User: What is the target, and where is its site?

Model: It is an HPt domain-containing protein from Capnocytophaga, possibly just one domain of it. The site spans several helices and neighbouring loops.

User: Here are the sequences.

Target: MQQQSVIFHHVYKEFMDLYKETDHLINILKQKGHTEIATQLSDSIRYSAIGTEILMKIKHHLNEILKTPQNYDETIVSLAKSIENRITNAL

Starting minibinder: MSIVDIFAEIVEKQARLADAASSLETLQRVLKETRATQAGLMFDAAKLGDQGLDWERVESVANRFQSVISLLRREIKAAQ

Structure prediction before any mutation:
């Protein structure tokens, strides 16, 4: 019980952190005027039926950012890389 | 039917597929699907936070996924 609860809590915290980091990136994108991609990311979370679909859509939009990194602040690119990598490892 | 009940049904399907698998390719495909579905469950739980989730049930189902994943990893390693 205690061992399994610790593992579950650790995994849950990893996904809570992923969710919070994605929300943080969305807010930075809005702040910097990248409203279309910020809305696409927010819509992926808001309007998707299940978490697997959400993660796949987030990954797709993050890869769109990473195709043209020169269009974005270094902070945005760094966060997008980190989040995309974490999603790829989770899937 | 709750979202956790949906994932519970899925993990039992994955357990049956793991038991029936007869090839390395099938084992690897089932493992990938099972991992992706567990990640989906955990992300859904994170998105909902405290909003009416039965956390004991969520933990039980997540542990069930982990058990199936561990079995698949052992079987894949043995088949290589």
């Amino acid at each position: 019980m205690q061992q399994q609860s610790v593992i579950f809590h650790h995994v849950y915290k990893e996904f809570m952190d992923l969710y919070k980091e994605t929300d943080h990136l969305i807010n930075i994108l809005k702040q910097k005027g990248h409203t279309e991609i910020a809305t696409q990311l927010s819509d992926s979370i808001r309007y998707s039926a299940i978490g697997t679909e959400i993660l796949m859509k987030i990954k797709h939009h993050l890869n769109e950012i990473l195709k043209t990194p020169q269009n974005y602040d270094e902070t945005i690119v760094s966060l997008a890389k980190s989040i995309e990598n974490r999603i790829t490892n989770a899937l | 039917m709750s979202i956790v009940d949906i994932f519970a049904e899925i993990v039992e399907k994955q357990a049956r597929l793991a038991d029936a698998a007869s090839s390395l390719e099938t084992l690897q495909r089932v493992l990938k699907e099972t991992r992706a579905t567990q990640a989906g469950l955990m992300f859904d739980a994170a998105k909902l936070g405290d909003q009416g989730l039965d956390w004991e049930r969520v933990e039980s189902v997540a542990n069930r996924f982990q058990s199936v994943i561990s079995l698949l990893r052992r079987e894949i390693k043995a088949a290589q």

How should I read the comparisons?

Model: Each round makes one or more swaps in the reference, the leading binder so far, and compares the result with it. All structures and binding effects here are computed, not measured.

User: Round 1 changes glutamate 56 to aspartate in binder helix 3. The start has no reliable pose, so its contacts are unknown. Does the variant bind more tightly?

Model: No, about as tightly, by prediction. Asp56 makes no consistent target contact, which may explain why shortening the acid matters little. The start remains the reference.

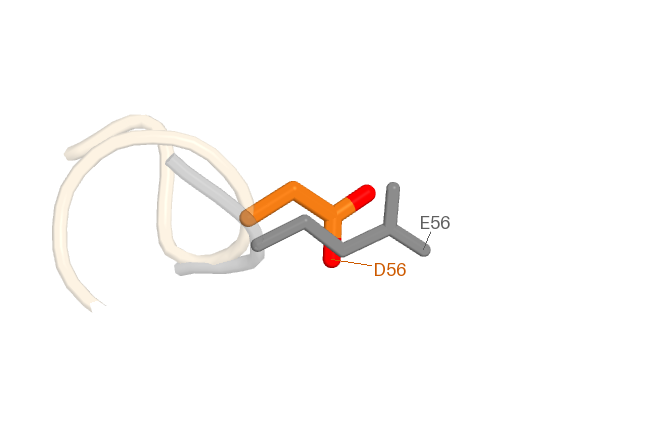
Glutamate 56 to aspartate, with the old side chain gray and the new orange; target residues, blue in close-ups, are too distant to appear here. Each close-up shows one of several predicted models, with close polar atoms joined by dashes; a bond that most other predictions lack is treated as absent in the text.

User: True or false: lysine 32 to leucine plus alanine 39 to leucine, both in helix 2 with unknown contacts, strengthens binding.

Model: False; predicted binding gets weaker. The pose stays uncertain, and this pair alone cannot show which swap is responsible.

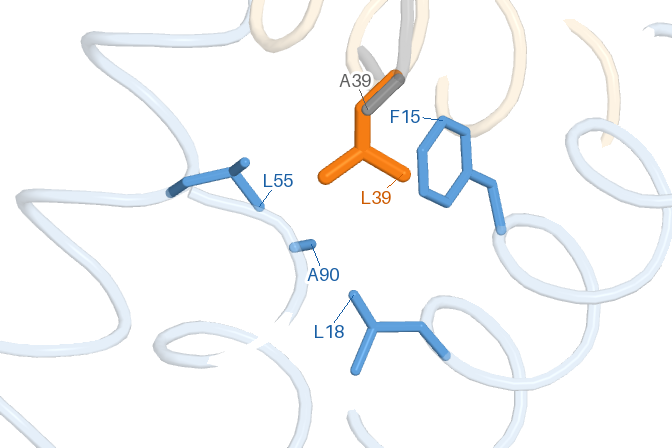
Alanine 39 to leucine near target Phe15, Leu18, Leu55 and Ala90, with the old binder overlaid on the new pose.

User: Glutamate 59 to tryptophan, in helix 3, again without known contacts: gain, loss, or wash?

Model: A predicted loss. A bulky ring replaces a charge, but there are no dependable contacts to explain the result.

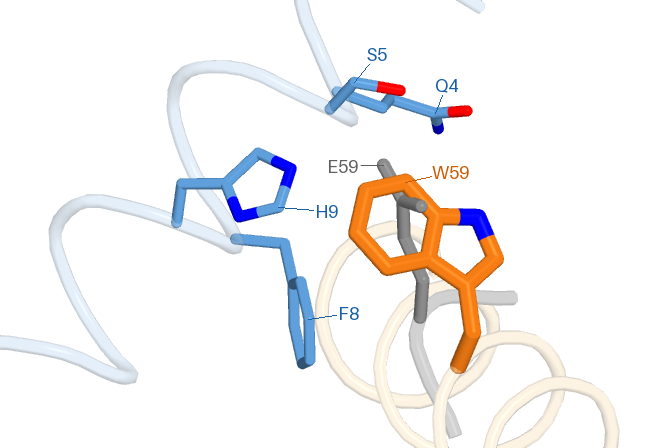
Glutamate 59 to tryptophan beside target Gln4, Ser5, Phe8 and His9.

User: My colleague thinks alanine 39 to leucine alone binds more poorly than the reference. Is that true?

Model: Yes, the prediction agrees. The pose is unresolved, but this swap is enough to hurt, perhaps because leucine needs more room.

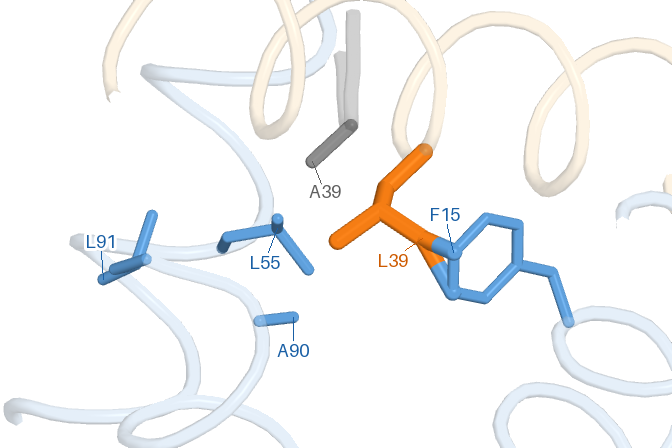
Alanine 39 to leucine near target Phe15, Leu55, Ala90 and Leu91.

User: I might order glycine 49 to serine, in the loop after helix 2, where contacts are also unknown. Better or worse?

Model: Better; predicted binding improves greatly, and this becomes the reference. The binder now has a defined pose, with Ser49 grazing target Tyr12 and Met16. Such light contact hardly explains the gain; replacing flexible glycine may steady the loop.

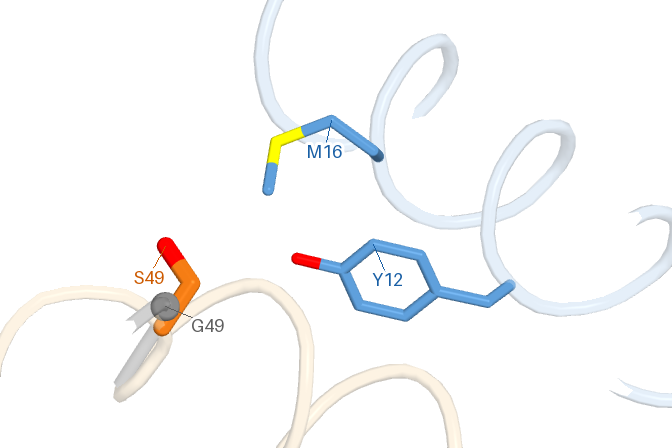
Glycine 49 to serine beside target Tyr12 and Met16.

User: Binder Lys47, in helix 2, rests against target Tyr19, Ile45 and Ile54 and hydrogen-bonds to the Ile45 backbone. Claim: lysine 47 to arginine makes a better binder. Agree or disagree?

Model: Agree, it is predicted to bind far better, and Arg47 joins Ser49 in the reference. It keeps target Tyr19 and Ile54 but loses Ile45, so the contacts offer no clear explanation. Its flat guanidinium group may suit the tyrosine ring.

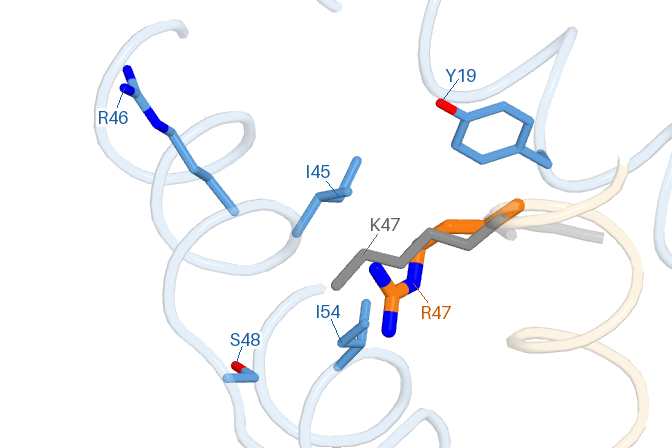
Lysine 47 to arginine among target Tyr19, Ile45 and Ile54.

User: Binder Ala39 nestles against target Phe15 and Ala90. Does changing alanine 39 to threonine tighten binding?

Model: No, modelled binding is far weaker. Thr39 keeps those partners, reaches target Leu91 and hydrogen-bonds to the Ala90 backbone. Among other shifts, however, binder Arg35 loses its bond to the target Asn89 backbone. A branched side chain probably disturbs a close fit.

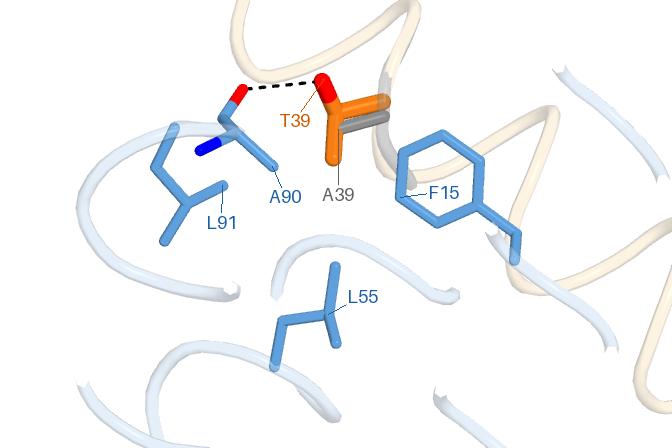
Alanine 39 to threonine beside target Phe15, Leu55, Ala90 and Leu91.

User: Binder Ile6, in helix 1, leans on target Ile50. True or false: isoleucine 6 to leucine strengthens binding.

Model: False; computed binding is essentially unchanged, so Ile6 stays. Leucine only brushes target Ile50, suggesting that close packing from this position contributes little.

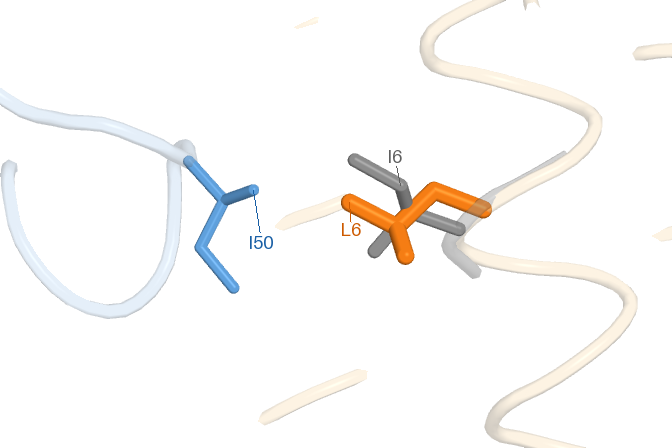
Isoleucine 6 to leucine beside target Ile50.

User: In helix 2, Ala39 meets target Phe15 and Ala90, while binder Ala45 meets target Tyr12. Alanine 39 to isoleucine with alanine 45 to leucine: gain, loss, or wash?

Model: A large predicted loss, with no trustworthy pose. Crowding at position 39 would fit the earlier rounds, though Leu45 may contribute.

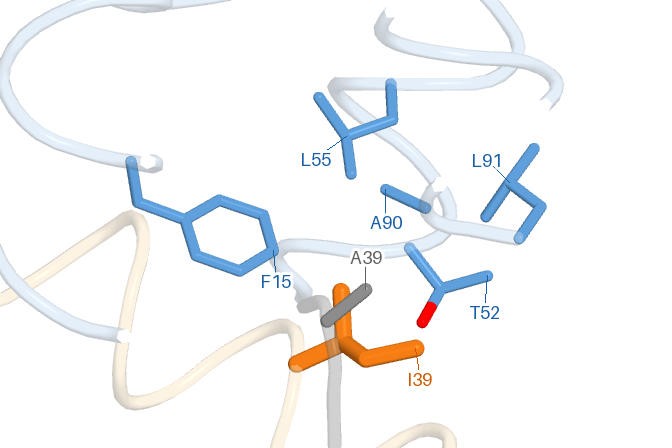
Alanine 39 to isoleucine near target Phe15, Thr52, Leu55 and Ala90.

User: Binder Phe43 sits among target Phe15, Leu18, Tyr19, Ile54 and Leu55, sharing Tyr19 and Ile54 with binder Arg47. My colleague expects phenylalanine 43 to valine plus arginine 47 to proline to weaken binding. Does it?

Model: Yes, predicted binding falls sharply and the pose becomes uncertain. Valine may underfill the hydrophobic pocket and proline may disrupt helix 2, but their effects cannot be separated.

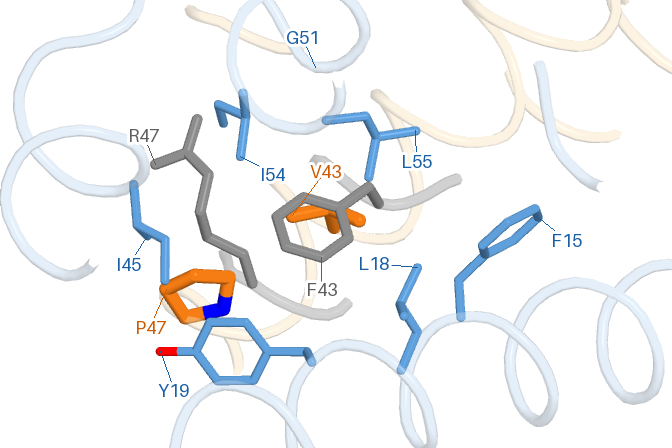
Phenylalanine 43 to valine and arginine 47 to proline near target Phe15, Tyr19, Ile54 and Leu55.

User: Suppose I order phenylalanine 43 to tryptophan, in that same pocket. Better or worse?

Model: Neither, the prediction is about the same, and Phe43 stays. Tryptophan adds target Thr22, Ile45, Gly51 and Ile58 but gives up Phe15, while binder Asp44 leaves target Ile50. The pocket apparently accepts a larger ring without rewarding it.

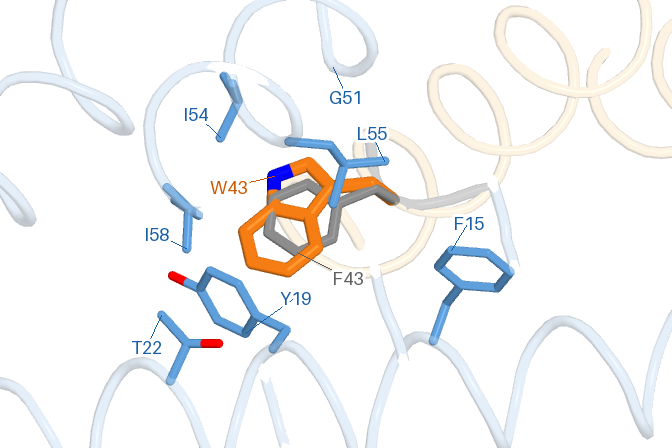
Phenylalanine 43 to tryptophan among target Phe15, Tyr19, Thr22 and Ile58.

User: Claim: alanine 39 to methionine, facing target Phe15 and Ala90, beats the reference. Agree or disagree?

Model: Disagree; it is expected to bind far worse, and no convincing pose emerges. Even a flexible, unbranched replacement hurts, which points to size as the problem.

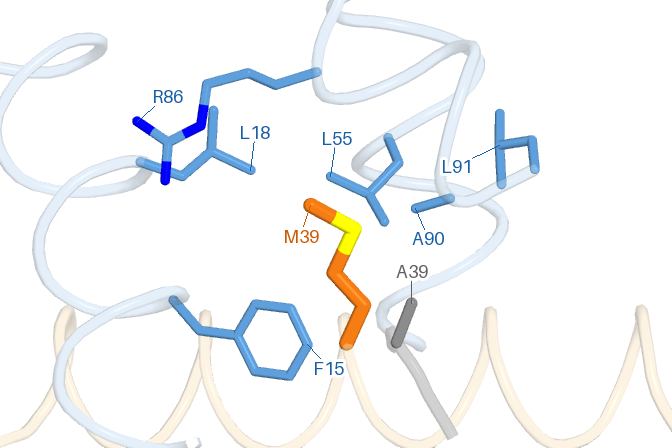
Alanine 39 to methionine near target Phe15, Leu18, Leu55 and Ala90.

User: Back in the hydrophobic pocket around binder Phe43, does phenylalanine 43 to tyrosine give tighter binding?

Model: No, modelled binding is just as tight, so the reference stands. Tyrosine touches the same target residues, suggesting that the ring does the work and the hydroxyl adds little.

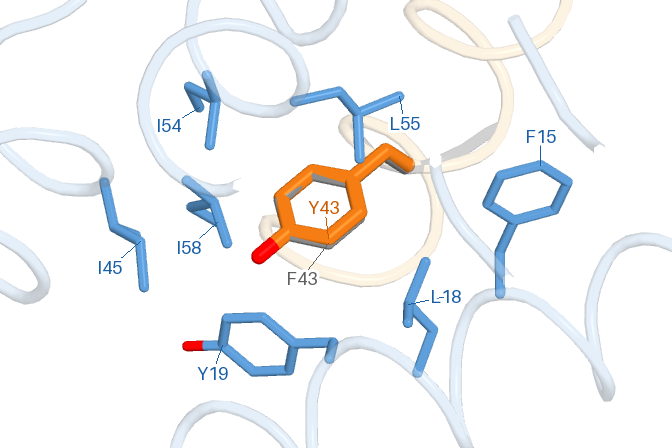
Phenylalanine 43 to tyrosine among target Phe15, Leu18, Tyr19, Ile54 and Leu55.

User: Binder Lys32 only skims target Leu91. True or false: lysine 32 to methionine strengthens binding.

Model: False; predicted binding hardly moves, and Lys32 stays. Methionine finds no lasting partner, so this position probably lies at the interface's edge.

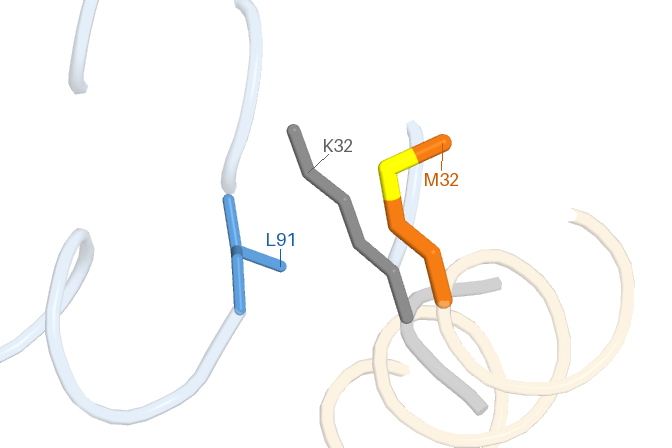
Lysine 32 to methionine near target Leu91.

User: Binder Thr37, in helix 2, grazes target Thr52, and binder Ala62, in helix 3, contacts target Phe8. Threonine 37 to tyrosine with alanine 62 to lysine: gain, loss, or wash?

Model: A predicted gain, and both enter the reference. Tyr37 lies against target Ile50 and Thr52, and Lys62 against target Phe8 and Val11. Some packing elsewhere is lost, but binder Ser49 and the Ala36 backbone gain hydrogen bonds to target Tyr12 and Thr52, respectively. Both longer side chains may cover more hydrophobic surface; neither can be credited alone.

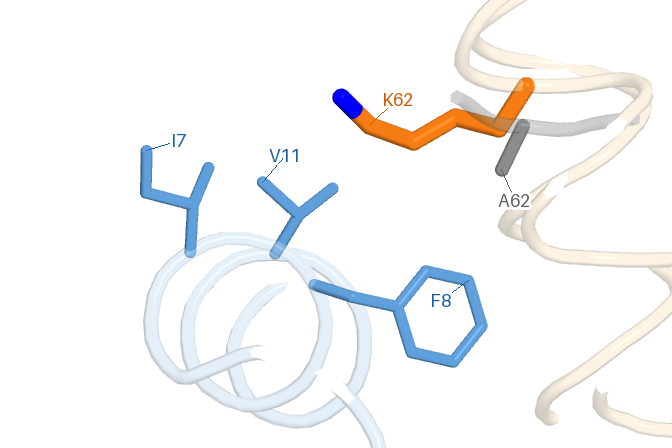
Alanine 62 to lysine beside target Ile7, Phe8 and Val11.

User: With binder Tyr37 against target Ile50 and Thr52, my colleague thinks tyrosine 37 to asparagine weakens binding. Is that so?

Model: No, computed binding is comparable, and Tyr37 stays. Asparagine loses target Ile50 but touches and hydrogen-bonds to Thr52, which loses its bond to binder Ala36. Binder Arg35 also gains packing against target Leu91. The ring seems dispensable, though this does not prove that Lys62 caused the previous gain.

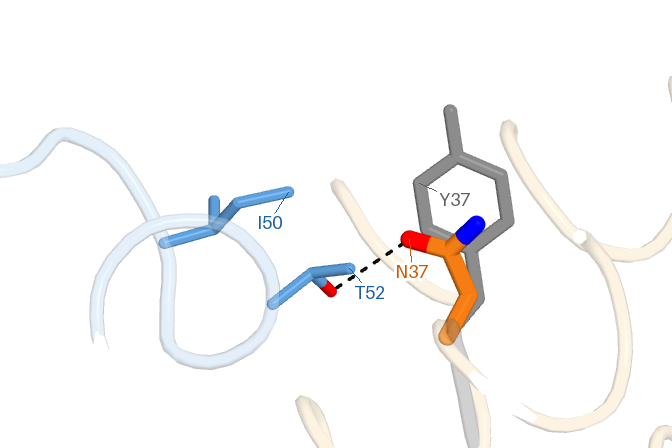
Tyrosine 37 to asparagine beside target Ile50 and Thr52.

User: Binder Ile3, in helix 1, contacts target Ile50, and binder Asp44, in helix 2, hydrogen-bonds to the target Gly51 backbone. If I order isoleucine 3 to phenylalanine with aspartate 44 to tyrosine, is it better or worse?

Model: Worse; predicted binding drops steeply, leaving no reliable pose. Losing the aspartate's bond or crowding the target loop with rings could each explain it.

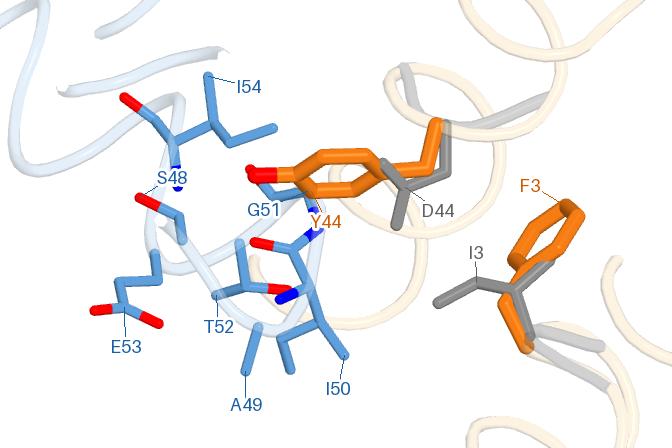
Isoleucine 3 to phenylalanine and aspartate 44 to tyrosine, overlaid on the earlier pose near target Ile50, Gly51 and Thr52.

User: Binder Glu56 now lightly touches target Gln4. Claim: glutamate 56 to aspartate improves on this reference. Agree or disagree?

Model: Disagree; the prediction is about equal, so Glu56 stays. Aspartate hydrogen-bonds to target Gln4, but that may merely replace bonds to water.

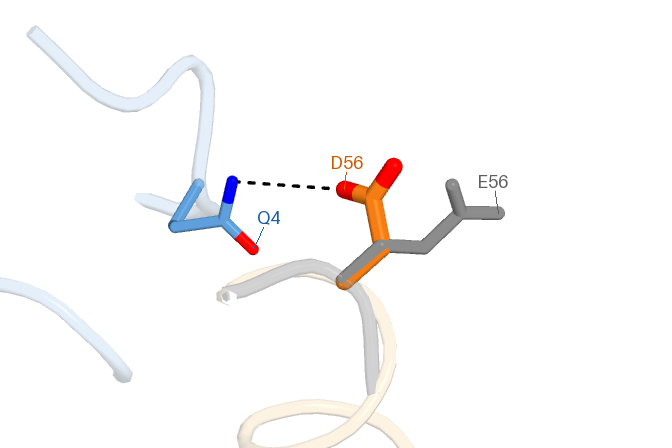
Glutamate 56 to aspartate beside target Gln4.

User: Binder Phe7, in helix 1, rests on target Ile50. Does phenylalanine 7 to tyrosine tighten binding?

Model: No, expected binding is about as tight, and Phe7 stays. Tyrosine keeps that contact and hydrogen-bonds to the target Gly51 backbone, but binder Ile3 loses target Ile50, possibly offsetting the benefit.

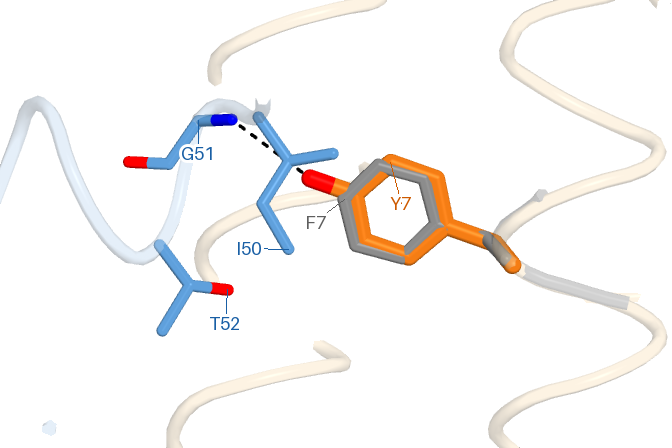
Phenylalanine 7 to tyrosine beside target Ile50, Gly51 and Thr52.

User: Which design ranks highest overall?

Model: The one carrying Tyr37, Arg47, Ser49 and Lys62. It is predicted to bind far better than the start, with a confidently modelled interface.

Its sequence: MSIVDIFAEIVEKQARLADAASSLETLQRVLKETRAYQAGLMFDAARLSDQGLDWERVESVKNRFQSVISLLRREIKAAQ

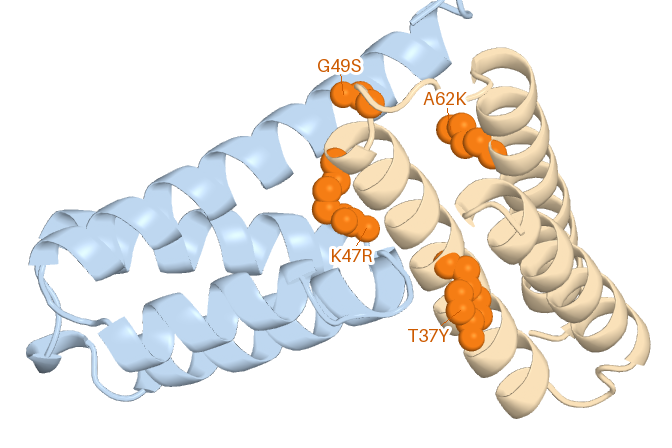
The whole final complex, with the target pale blue, the binder pale orange and side chains that differ from the start as orange spheres.

User: What does this target want from a binder?

Model: The predictions favor a closely fitted helix 2. Binder position 43 suits an aromatic ring in the pocket around target Leu18, Tyr19, Ile54 and Leu55, with phenylalanine, tyrosine and tryptophan comparable. Position 39 favors a small alanine against target Phe15 and Ala90. Arginine is preferred over lysine at 47, and serine over glycine at 49. Tyr37 and Lys62 help as a pair, although asparagine also serves at 37.

Other support is modelled but not tested individually. Binder Met42, Ala46, Trp55 and Val58 cover the target's aromatic stretch of Phe8, Tyr12 and Phe15, while binder Arg35 and Asp44 hydrogen-bond to target backbone. Nearby, hydrophobic helix 1 residues meet target Ile50, and binder Glu59 bonds to target Ser5.

The predictions argue against enlarging binder position 39, placing tryptophan at 59, and pairing Val43 with Pro47 or Phe3 with Tyr44. They favor preserving the close fit over simply adding hydrogen bonds, which bring no computed gain at positions 7 and 56.